# Side-chain swaps in a nanobody designed against a Bosea DUF6894 protein

The target is a DUF6894 domain-containing protein from Bosea, and the sequence used may represent just one domain of it. Its site combines a helical face rich in acidic residues with neighbouring strands and loops.

Target sequence: MPRFFITSDDGNGAVSHDGPVEFPDRNTATRDAQSSLADVAREKLPGVRRFKSSVKVDDEAGDEVYRASLEFKGQTGAEIRMAADESSDEADRAADDVAASLRSKPS

Starting nanobody: QVQLQESGGGLVQPGGSLRLSCAASGSVFGIHVMGWYRQAPGKQRELVAAITRLGPASYADSVKGRFTISRDNAKNTVYLQMNSLKPEDTAVYYCTARPLFVSSDYWGQGTQVTVSS

Folding the sequences together gives this model.
């Protein structure tokens, strides 16, 4: 059976296991990767406001045969109201944003 | 983070059958591959069977046609049906699980299978 390498990332960095997984073909490997990613999303969604998860499938020759990602962004009513308040404050701060915009990405 | 609990081991006569079960608990989402390894005294641990989430399975040549691996994704449980058992199948059988997002496989504590007259 052909062998495939699975790499996954939940936002904390890409992770792979030491060895490949055997599948009958690439379509089966692809569907298995999709199913596994969906299972993780089902478990995470009740408990998070935001997540991004991805999976990548490579064959033994090193060719990427599949890639998928899921991203979820939810907001509570409080968060929606807070964003509306910040938009009002941003109108008051338009000068600050323009002045700092080319340098303003702290992280 | 994932605990694996094997059951179903025991003593059986040659030609007999056993069914092993392994239930995963804890953070059980995204378990991509489950499988069974075995280790006889004085020998290296060897893969017996592995099964993917959608059901493709692989087997060691020494067990093909005699052993069947299956998986219940809803219960996060893997099974090994062992038929036509031979004395050379005597070993500790370990359940394994490979989830997404971690680099290490999880291992059970093992269950003893003894095939003897």
């Amino acid at each position: 059976m052909p062998r495939f390498f699975i790499t996954s990332d939940d936002g904390n960095g890409a992770v792979s296991h030491d060895g490949p997984v055997e599948f009958p073909d690439r379509n089966t490997a692809t569907r298995d990767a999709q199913s596994s990613l969906a299972d993780v999303a089902r478990e995470k969604l009740p408990g998070v406001r935001r997540f991004k998860s991805s999976v990548k499938v490579d064959d033994e020759a090193g060719d990427e045969v599949y890639r998928a990602s899921l991203e979820f962004k939810g907001q509570t009513g409080a968060e929606i109201r807070m964003a509306a308040d910040e938009s009002s404050d941003e109108a008051d701060r338009a000068a600050d944003d323009v002045a700092a915009s080319l340098r303003s990405k702290p992280s | 983070q994932v605990q694996l609990q094997e059951s179903g081991g025991g003593l059986v006569q040659p030609g007999g059958s056993l069914r092993l079960s392994c239930a995963a608990s804890g953070s059980v989402f995204g378990i991509h591959v489950m499988g069974w390894y075995r280790q006889a005294p004085g020998k290296q641990r060897e893969l017996v069977a592995a099964i993917t989430r959608l059901g493709p399975a692989s087997y060691a040549d020494s067990v093909k046609g005699r052993f069947t691996i299956s998986r219940d994704n809803a219960k996060n449980t893997v099974y090994l049906q062992m038929n036509s058992l031979k004395p050379e199948d005597t070993a500790v059988y370990y359940c394994t699980a490979r989830p997404l997002f971690v680099s290490s496989d999880y291992w059970g504590q093992g269950t003893q299978v003894t095939v003897s007259s």

All structures, and all gains, losses and neutral effects described here, are computational estimates rather than measurements. Numbering is sequential along each chain and follows no antibody scheme.

Initially, the nanobody's CDR1 and CDR2 meet the target helix around D32 and D39 and the loop around V21, while CDR3 reaches target S8 and H17. Each step is compared with the parent sequence, the best design so far. Swaps always refer to the nanobody, and target residues are marked as such.

## R53M

R53M, in CDR2, is expected to enhance affinity and joins the parent sequence. Methionine keeps arginine's backbone hydrogen bond to target D32 and its contacts with S35, S36 and D39, but gives up the salt bridge to D39. A long, neutral side chain may cover this helix at less cost than a charge that must shed water.

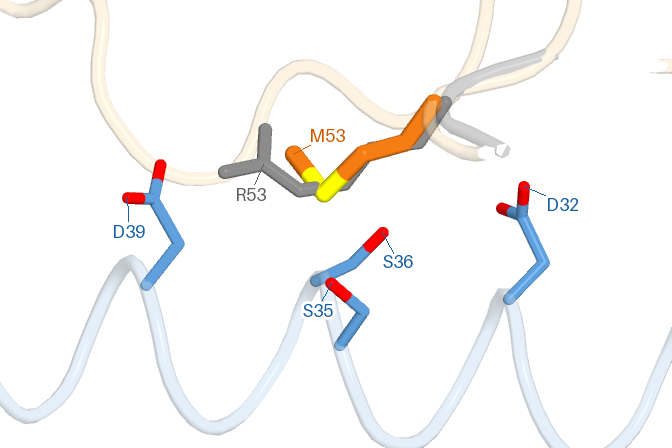
R53M beside target D32, S35, S36 and D39, with the old side chain gray, the new one orange and target residues blue. The close-ups each come from a single predicted structure, whose polar contacts are dashed; the description keeps to bonds found in a majority of the models.

## P99R

The CDR3 swap P99R is predicted to be tolerated, with no clear gain, and is not kept. A backbone hydrogen bond to target H17 gives way to a salt bridge with target E43, and binder L100 reaches target V40. These changes apparently cancel.

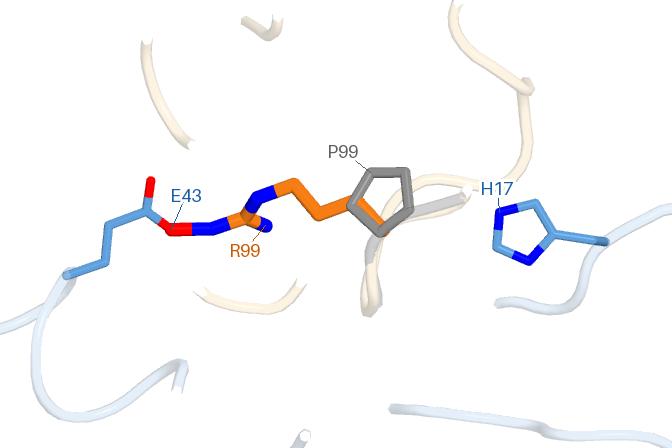
P99R with target H17 and E43.

## V33Y and L100V

Together, V33Y and L100V are predicted to be harmful and are discarded. In the parent, V33 of CDR1 rests against target V21, and L100 of CDR3 against target S8, S36 and V55. The variant cannot be placed reliably, so crowding by tyrosine and lost reach with valine are only possible explanations.

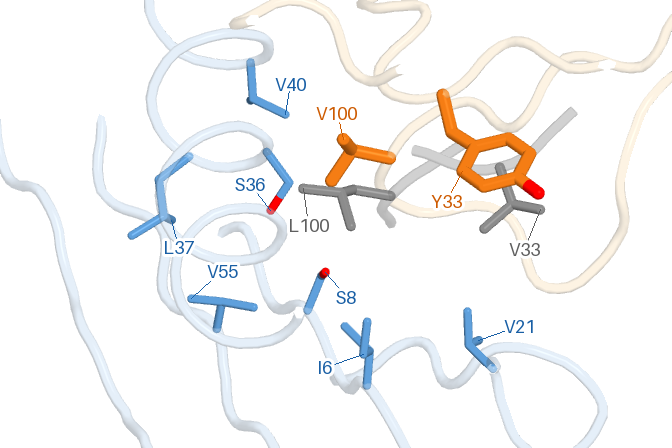
V33Y and L100V near target S8, V21, S36 and V55.

## F29D

F29D, in CDR1, is expected to reduce affinity sharply and is dropped. Phenylalanine lies against target D39, R42 and E43. The variant's binding position is uncertain, but a carboxylate could well be repelled by the two acids.

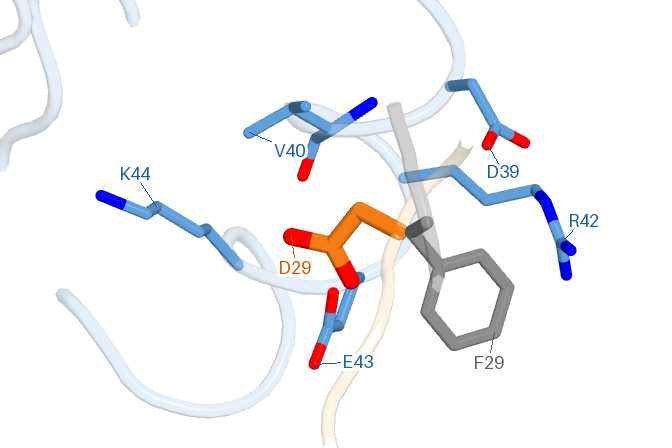
F29D, laid onto the earlier design's pose, near target D39, R42 and E43.

## V33I, S58F and L100K

With V33I, S58F and L100K, the nanobody is expected to be a much weaker binder, and the parent stands. The original residues contact target V21, E22 and the S8/S36/V55 patch, respectively, while the variant has no dependable placement. Lysine in that uncharged patch could be costly, although its effect is not isolated.

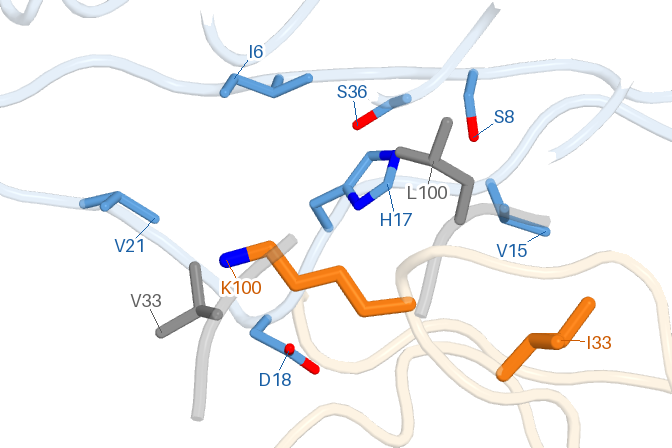
V33I and L100K near target S8, V21 and S36.

## P56T

P56T is predicted to be advantageous and is carried forward. This CDR2 position moves from target P24 and T28 to F23, whose ring offers a nonpolar surface for threonine's methyl group. Binder S103 also gains a backbone hydrogen bond with target D18, while binder H32 leaves target I6. Removing proline may let the interface settle differently.

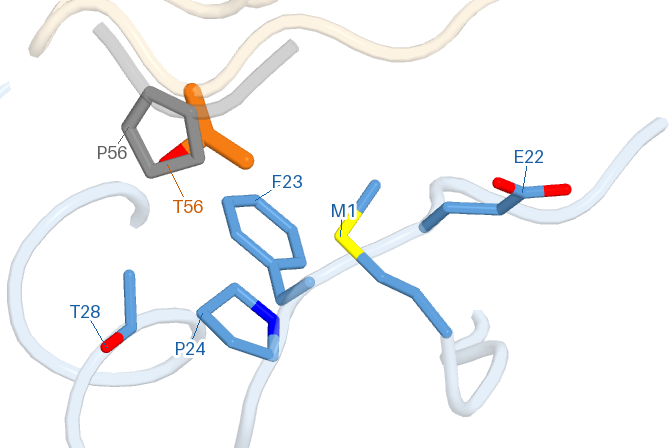
P56T with target F23, P24 and T28.

## M53T

M53T is expected to reduce affinity, so methionine stays. Threonine hydrogen-bonds to target D39 but loses the contacts along the helix and the backbone bond to target D32. Binder G30 also loses its bond to target D39. A short polar side chain seems a poor substitute for methionine's coverage.

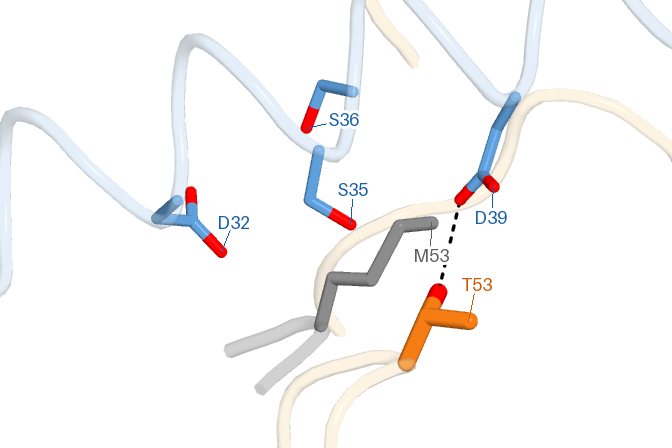
M53T with target D32, S35, S36 and D39.

## S58G

S58G is predicted to be highly damaging and is not adopted. This CDR2 serine touches target E22, and without it the complex cannot be modelled with confidence. That contact alone hardly explains so large an effect, though glycine may also loosen the backbone.

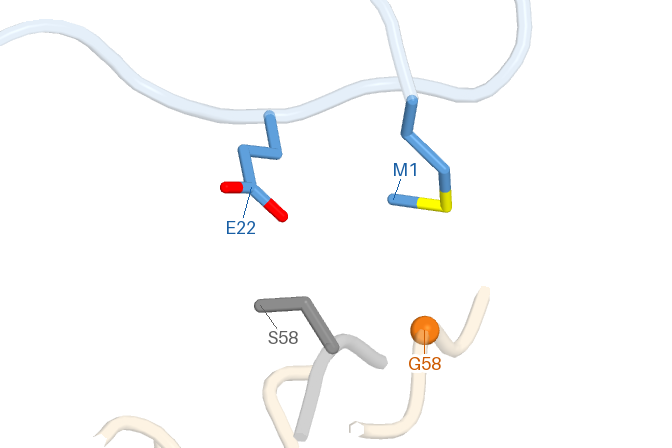
S58G near target M1 and E22.

## L54I

The CDR2 swap L54I is predicted to be harmful, and leucine is retained. Isoleucine still meets target R31 and D32, but loses S35 and the backbone hydrogen bond to D32. Branching closer to the backbone probably fits this helix less well.

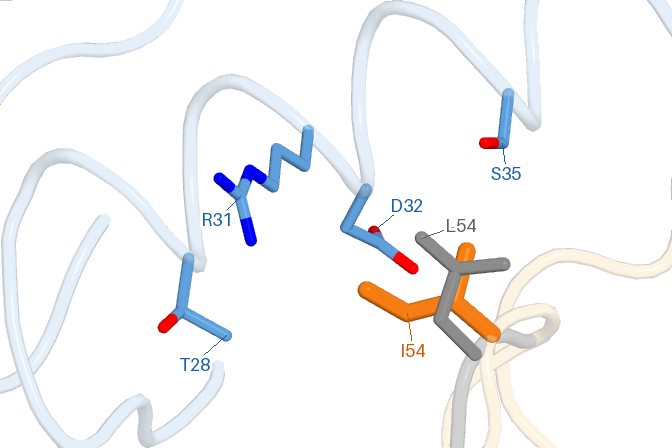
L54I with target R31, D32 and S35.

## F29S, H32F and P99A

The combination of F29S, H32F and P99A is expected to be a stronger binder and becomes the parent sequence. Serine 29 keeps phenylalanine's contacts with target V40 and E43, adds D39, and hydrogen-bonds to E43. In CDR1, position 32 exchanges hydrogen bonds to target D32 and S36 for ring contacts with target I6 and H17. Alanine 99 forms a backbone bond to target H17, which proline had by now lost. Each change is chemically plausible, but none can be credited separately.

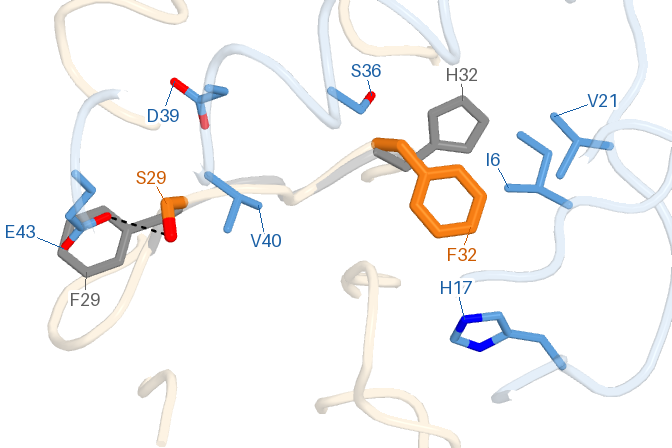
F29S and H32F near target I6, H17, V40 and E43.

## S29V, G30S and F32S

Changing CDR1 by S29V, G30S and F32S is expected to reduce affinity greatly, and the set is rejected. Valine 29 touches target E43 without hydrogen-bonding, serine 30 loses the backbone bond to target D39, and serine 32 gives up target I6 and H17. New bonds from CDR3 to target H17 and D18 apparently cannot compensate.

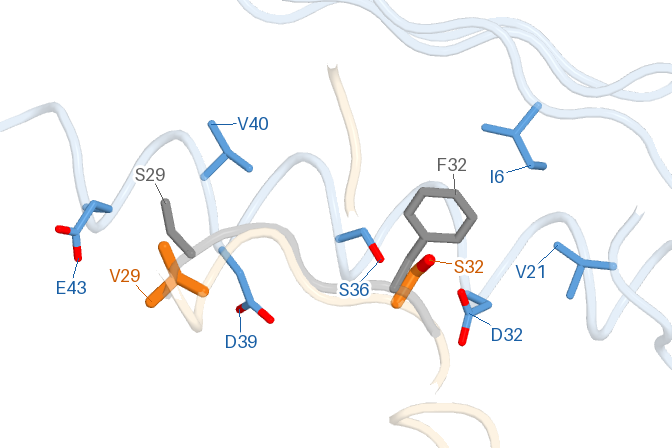
S29V and F32S near target I6, D32, V40 and E43.

## G30L, M53N and L54Y

G30L, M53N and L54Y are jointly predicted to be damaging and are set aside. Leucine 30 reaches target V40 but forfeits the bond to D39, which asparagine 53 only grazes. Tyrosine 54 hydrogen-bonds to target S35 and D39, yet both CDR2 positions lose their backbone bonds to target D32. Those losses may outweigh the additions.

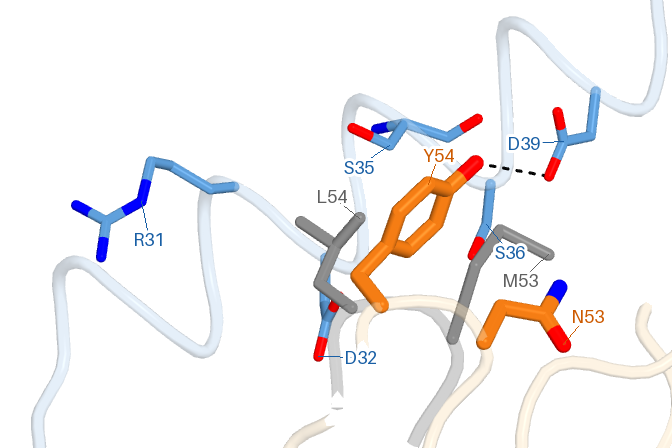
M53N and L54Y with target R31, D32, S35 and D39.

## M53K, A57Y and F101N

A weaker binder is expected from M53K, A57Y and F101N, leaving the parent unchanged. Lysine 53 forms a salt bridge with target D39 as binder G30 loses its bond there, and position 57 remains marginal beside target M1. In CDR3, asparagine 101 adds hydrogen bonds to target S8 and D10 but abandons D9, V40 and S53. The ring's broad coverage may be worth more than those bonds.

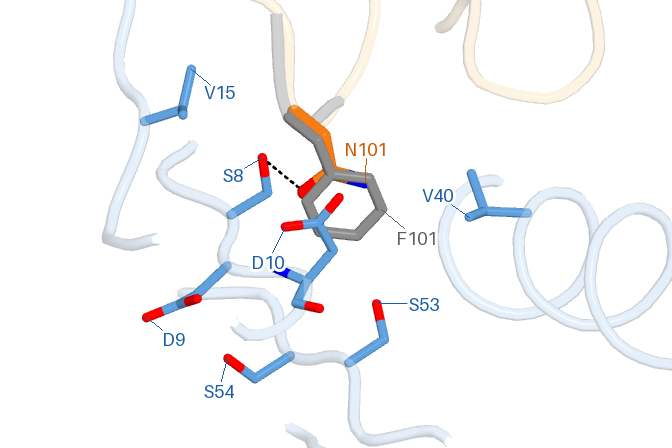
F101N with target S8, D9, D10, V40 and S53.

## S103P

S103P is predicted to be harmless but offers no clear advantage, so it is not kept at this step. This CDR3 serine only brushes target V15, S16 and H17, whereas proline sits against V15. Binder L100 gains target V40, and binder T56 loses target P24, in what seems an even exchange.

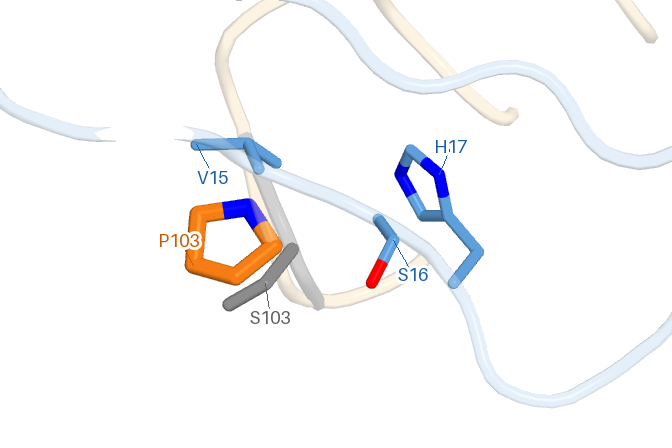
S103P with target V15, S16 and H17.

## V33L and S103P

Pairing V33L with S103P is predicted to be helpful, and both enter the parent sequence. Leucine preserves the contact with target V21, which binder F32 now shares, and proline again meets target V15. Because S103P alone is neutral, the gain probably comes from leucine, by itself or in concert with proline. A fuller nonpolar cluster around target V21 would account for it.

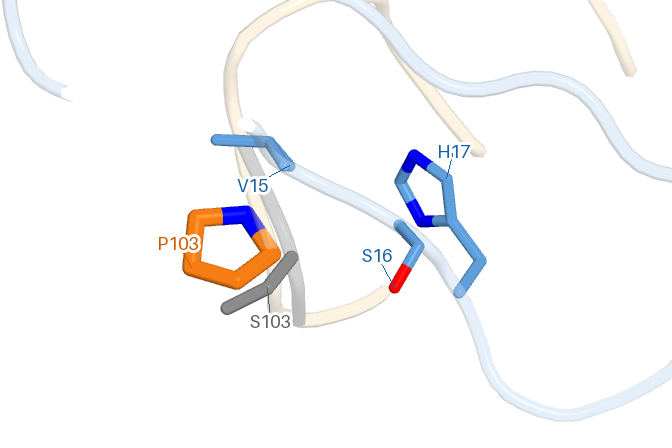
S103P with target V15, S16 and H17.

## G30H and V102M

G30H with V102M is expected to reduce affinity and is not carried forward. Histidine contacts target V40 and hydrogen-bonds to E43, but the backbone bond to D39 disappears, as does binder F32's contact with target V21. Methionine 102 adds a backbone bond from CDR3 to target H17, perhaps too little to offset the disturbance in CDR1.

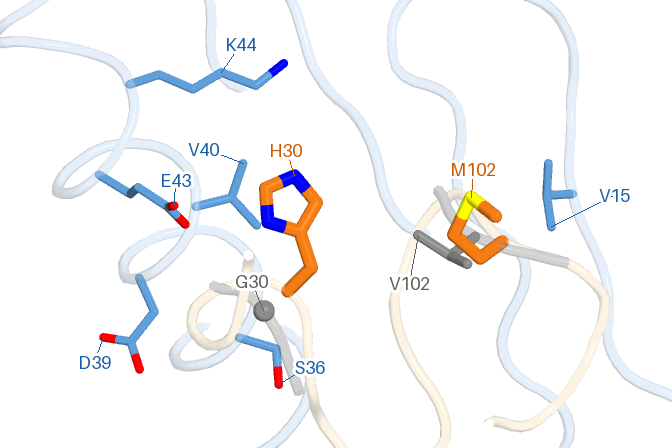
G30H and V102M near target V15, D39, V40 and E43.

## M53R and F101Y

M53R and F101Y together are predicted to be harmful, and both are discarded. Arginine regains its salt bridge to target D39 but loses S35 and the backbone bond to D32, while binder G30's bond to target D39 also goes. Tyrosine keeps most of phenylalanine's contacts and hydrogen-bonds to target S53. The first step makes arginine the likelier cause, though tyrosine is untested alone.

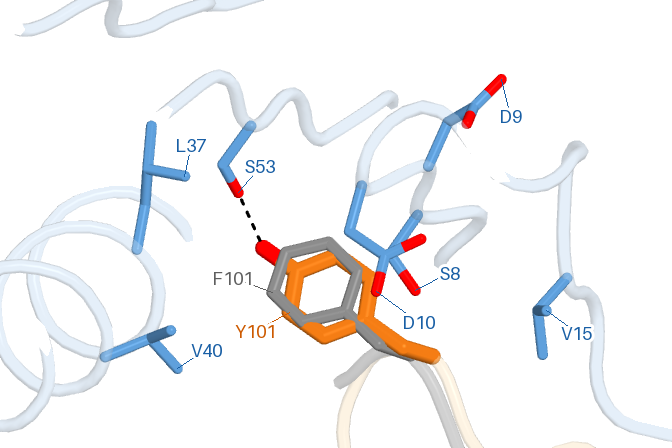
F101Y with target S8, D9, D10, V40 and S53.

## I31M, T52N and A99Y

The variant carrying I31M, T52N and A99Y is expected to be a weaker binder and does not replace the parent. Position 31 loses its faint contact with target D39. In CDR2, asparagine 52 stays against target F23 but trades a hydrogen bond to D32 for one to the E22 backbone. Tyrosine 99 merely keeps the backbone bond to target H17. Binder L100 leaves target L37 and V40, suggesting a looser hold on the helix.

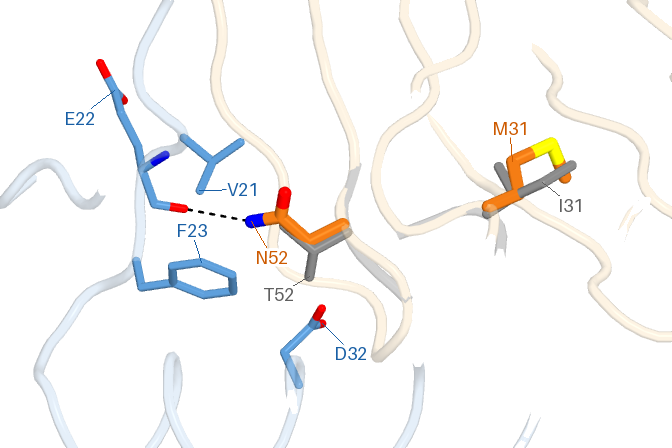
T52N and I31M near target E22, F23 and D32.

## S29W, F32Y and S58I

S29W, F32Y and S58I are predicted to be severely damaging as a group and are rejected. Tryptophan extends to target K44 and isoleucine to target M1, while tyrosine keeps target I6 and V21 but loses H17. Binder T56 leaves target M1 and F23, and binder A99 loses its bond to target H17. Added bulk may displace the loops, although the contacts do not fully explain the size of the loss.

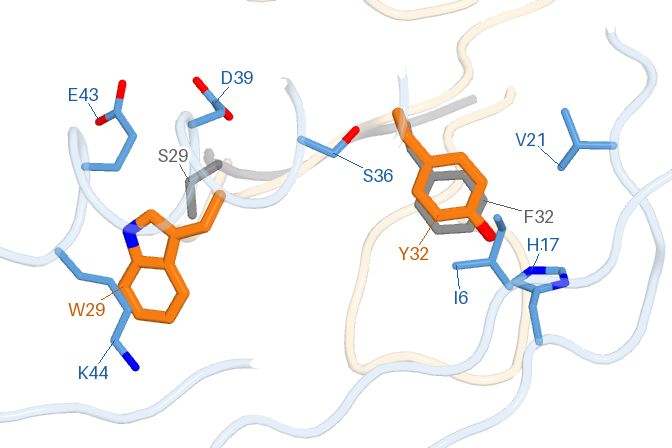
S29W and F32Y near target I6, H17, V21, E43 and K44.

## The resulting design

The best design carries F29S, H32F, V33L, R53M, P56T, P99A and S103P. It has a confidently modelled interface and is expected to be a much stronger binder than the starting nanobody.

Final sequence: QVQLQESGGGLVQPGGSLRLSCAASGSVSGIFLMGWYRQAPGKQRELVAAITMLGTASYADSVKGRFTISRDNAKNTVYLQMNSLKPEDTAVYYCTARALFVPSDYWGQGTQVTVSS

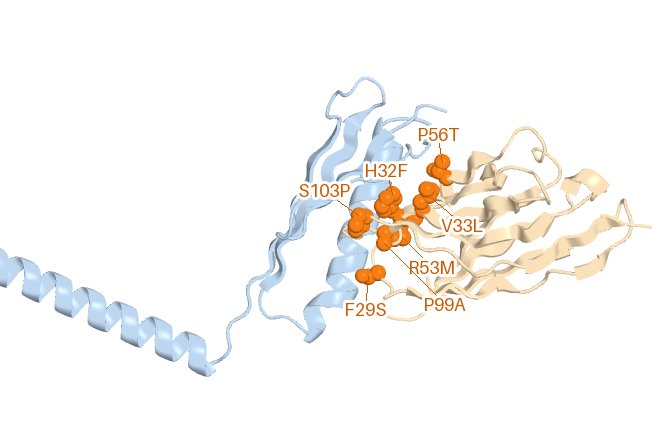
The final complex, with the target pale blue, the nanobody pale orange and side chains that differ from the start as orange spheres.

## What the target wants from a binder

Along the target helix, the predictions favor close fit and preserved backbone hydrogen bonds over added charge. Binder M53 and L54 supply neutral side chains that cover the helix, and their backbones join T52 in bonding to target D32. Binder G30 bonds to target D39, and the small, polar S29 sits beside target E43.

Across the strands and loops, the favored side chains are largely nonpolar: binder F32 and L33 around target V21, L100 between target S8 and the helix, and F101 across target S8 to D10, V40 and S53. Binder R98 and A99 hold the target loop from H17 to G19, while T56 and S58 meet target F23 and E22.

Single swaps argue against aspartate at binder position 29, arginine or threonine at 53, isoleucine at 54 and glycine at 58. With less certainty, since they come only in combinations, the predictions also disfavor replacing G30, L100 or F101. A new salt bridge or hydrogen bond is no guarantee of a predicted gain here, especially when it costs the contacts around target D32 and D39.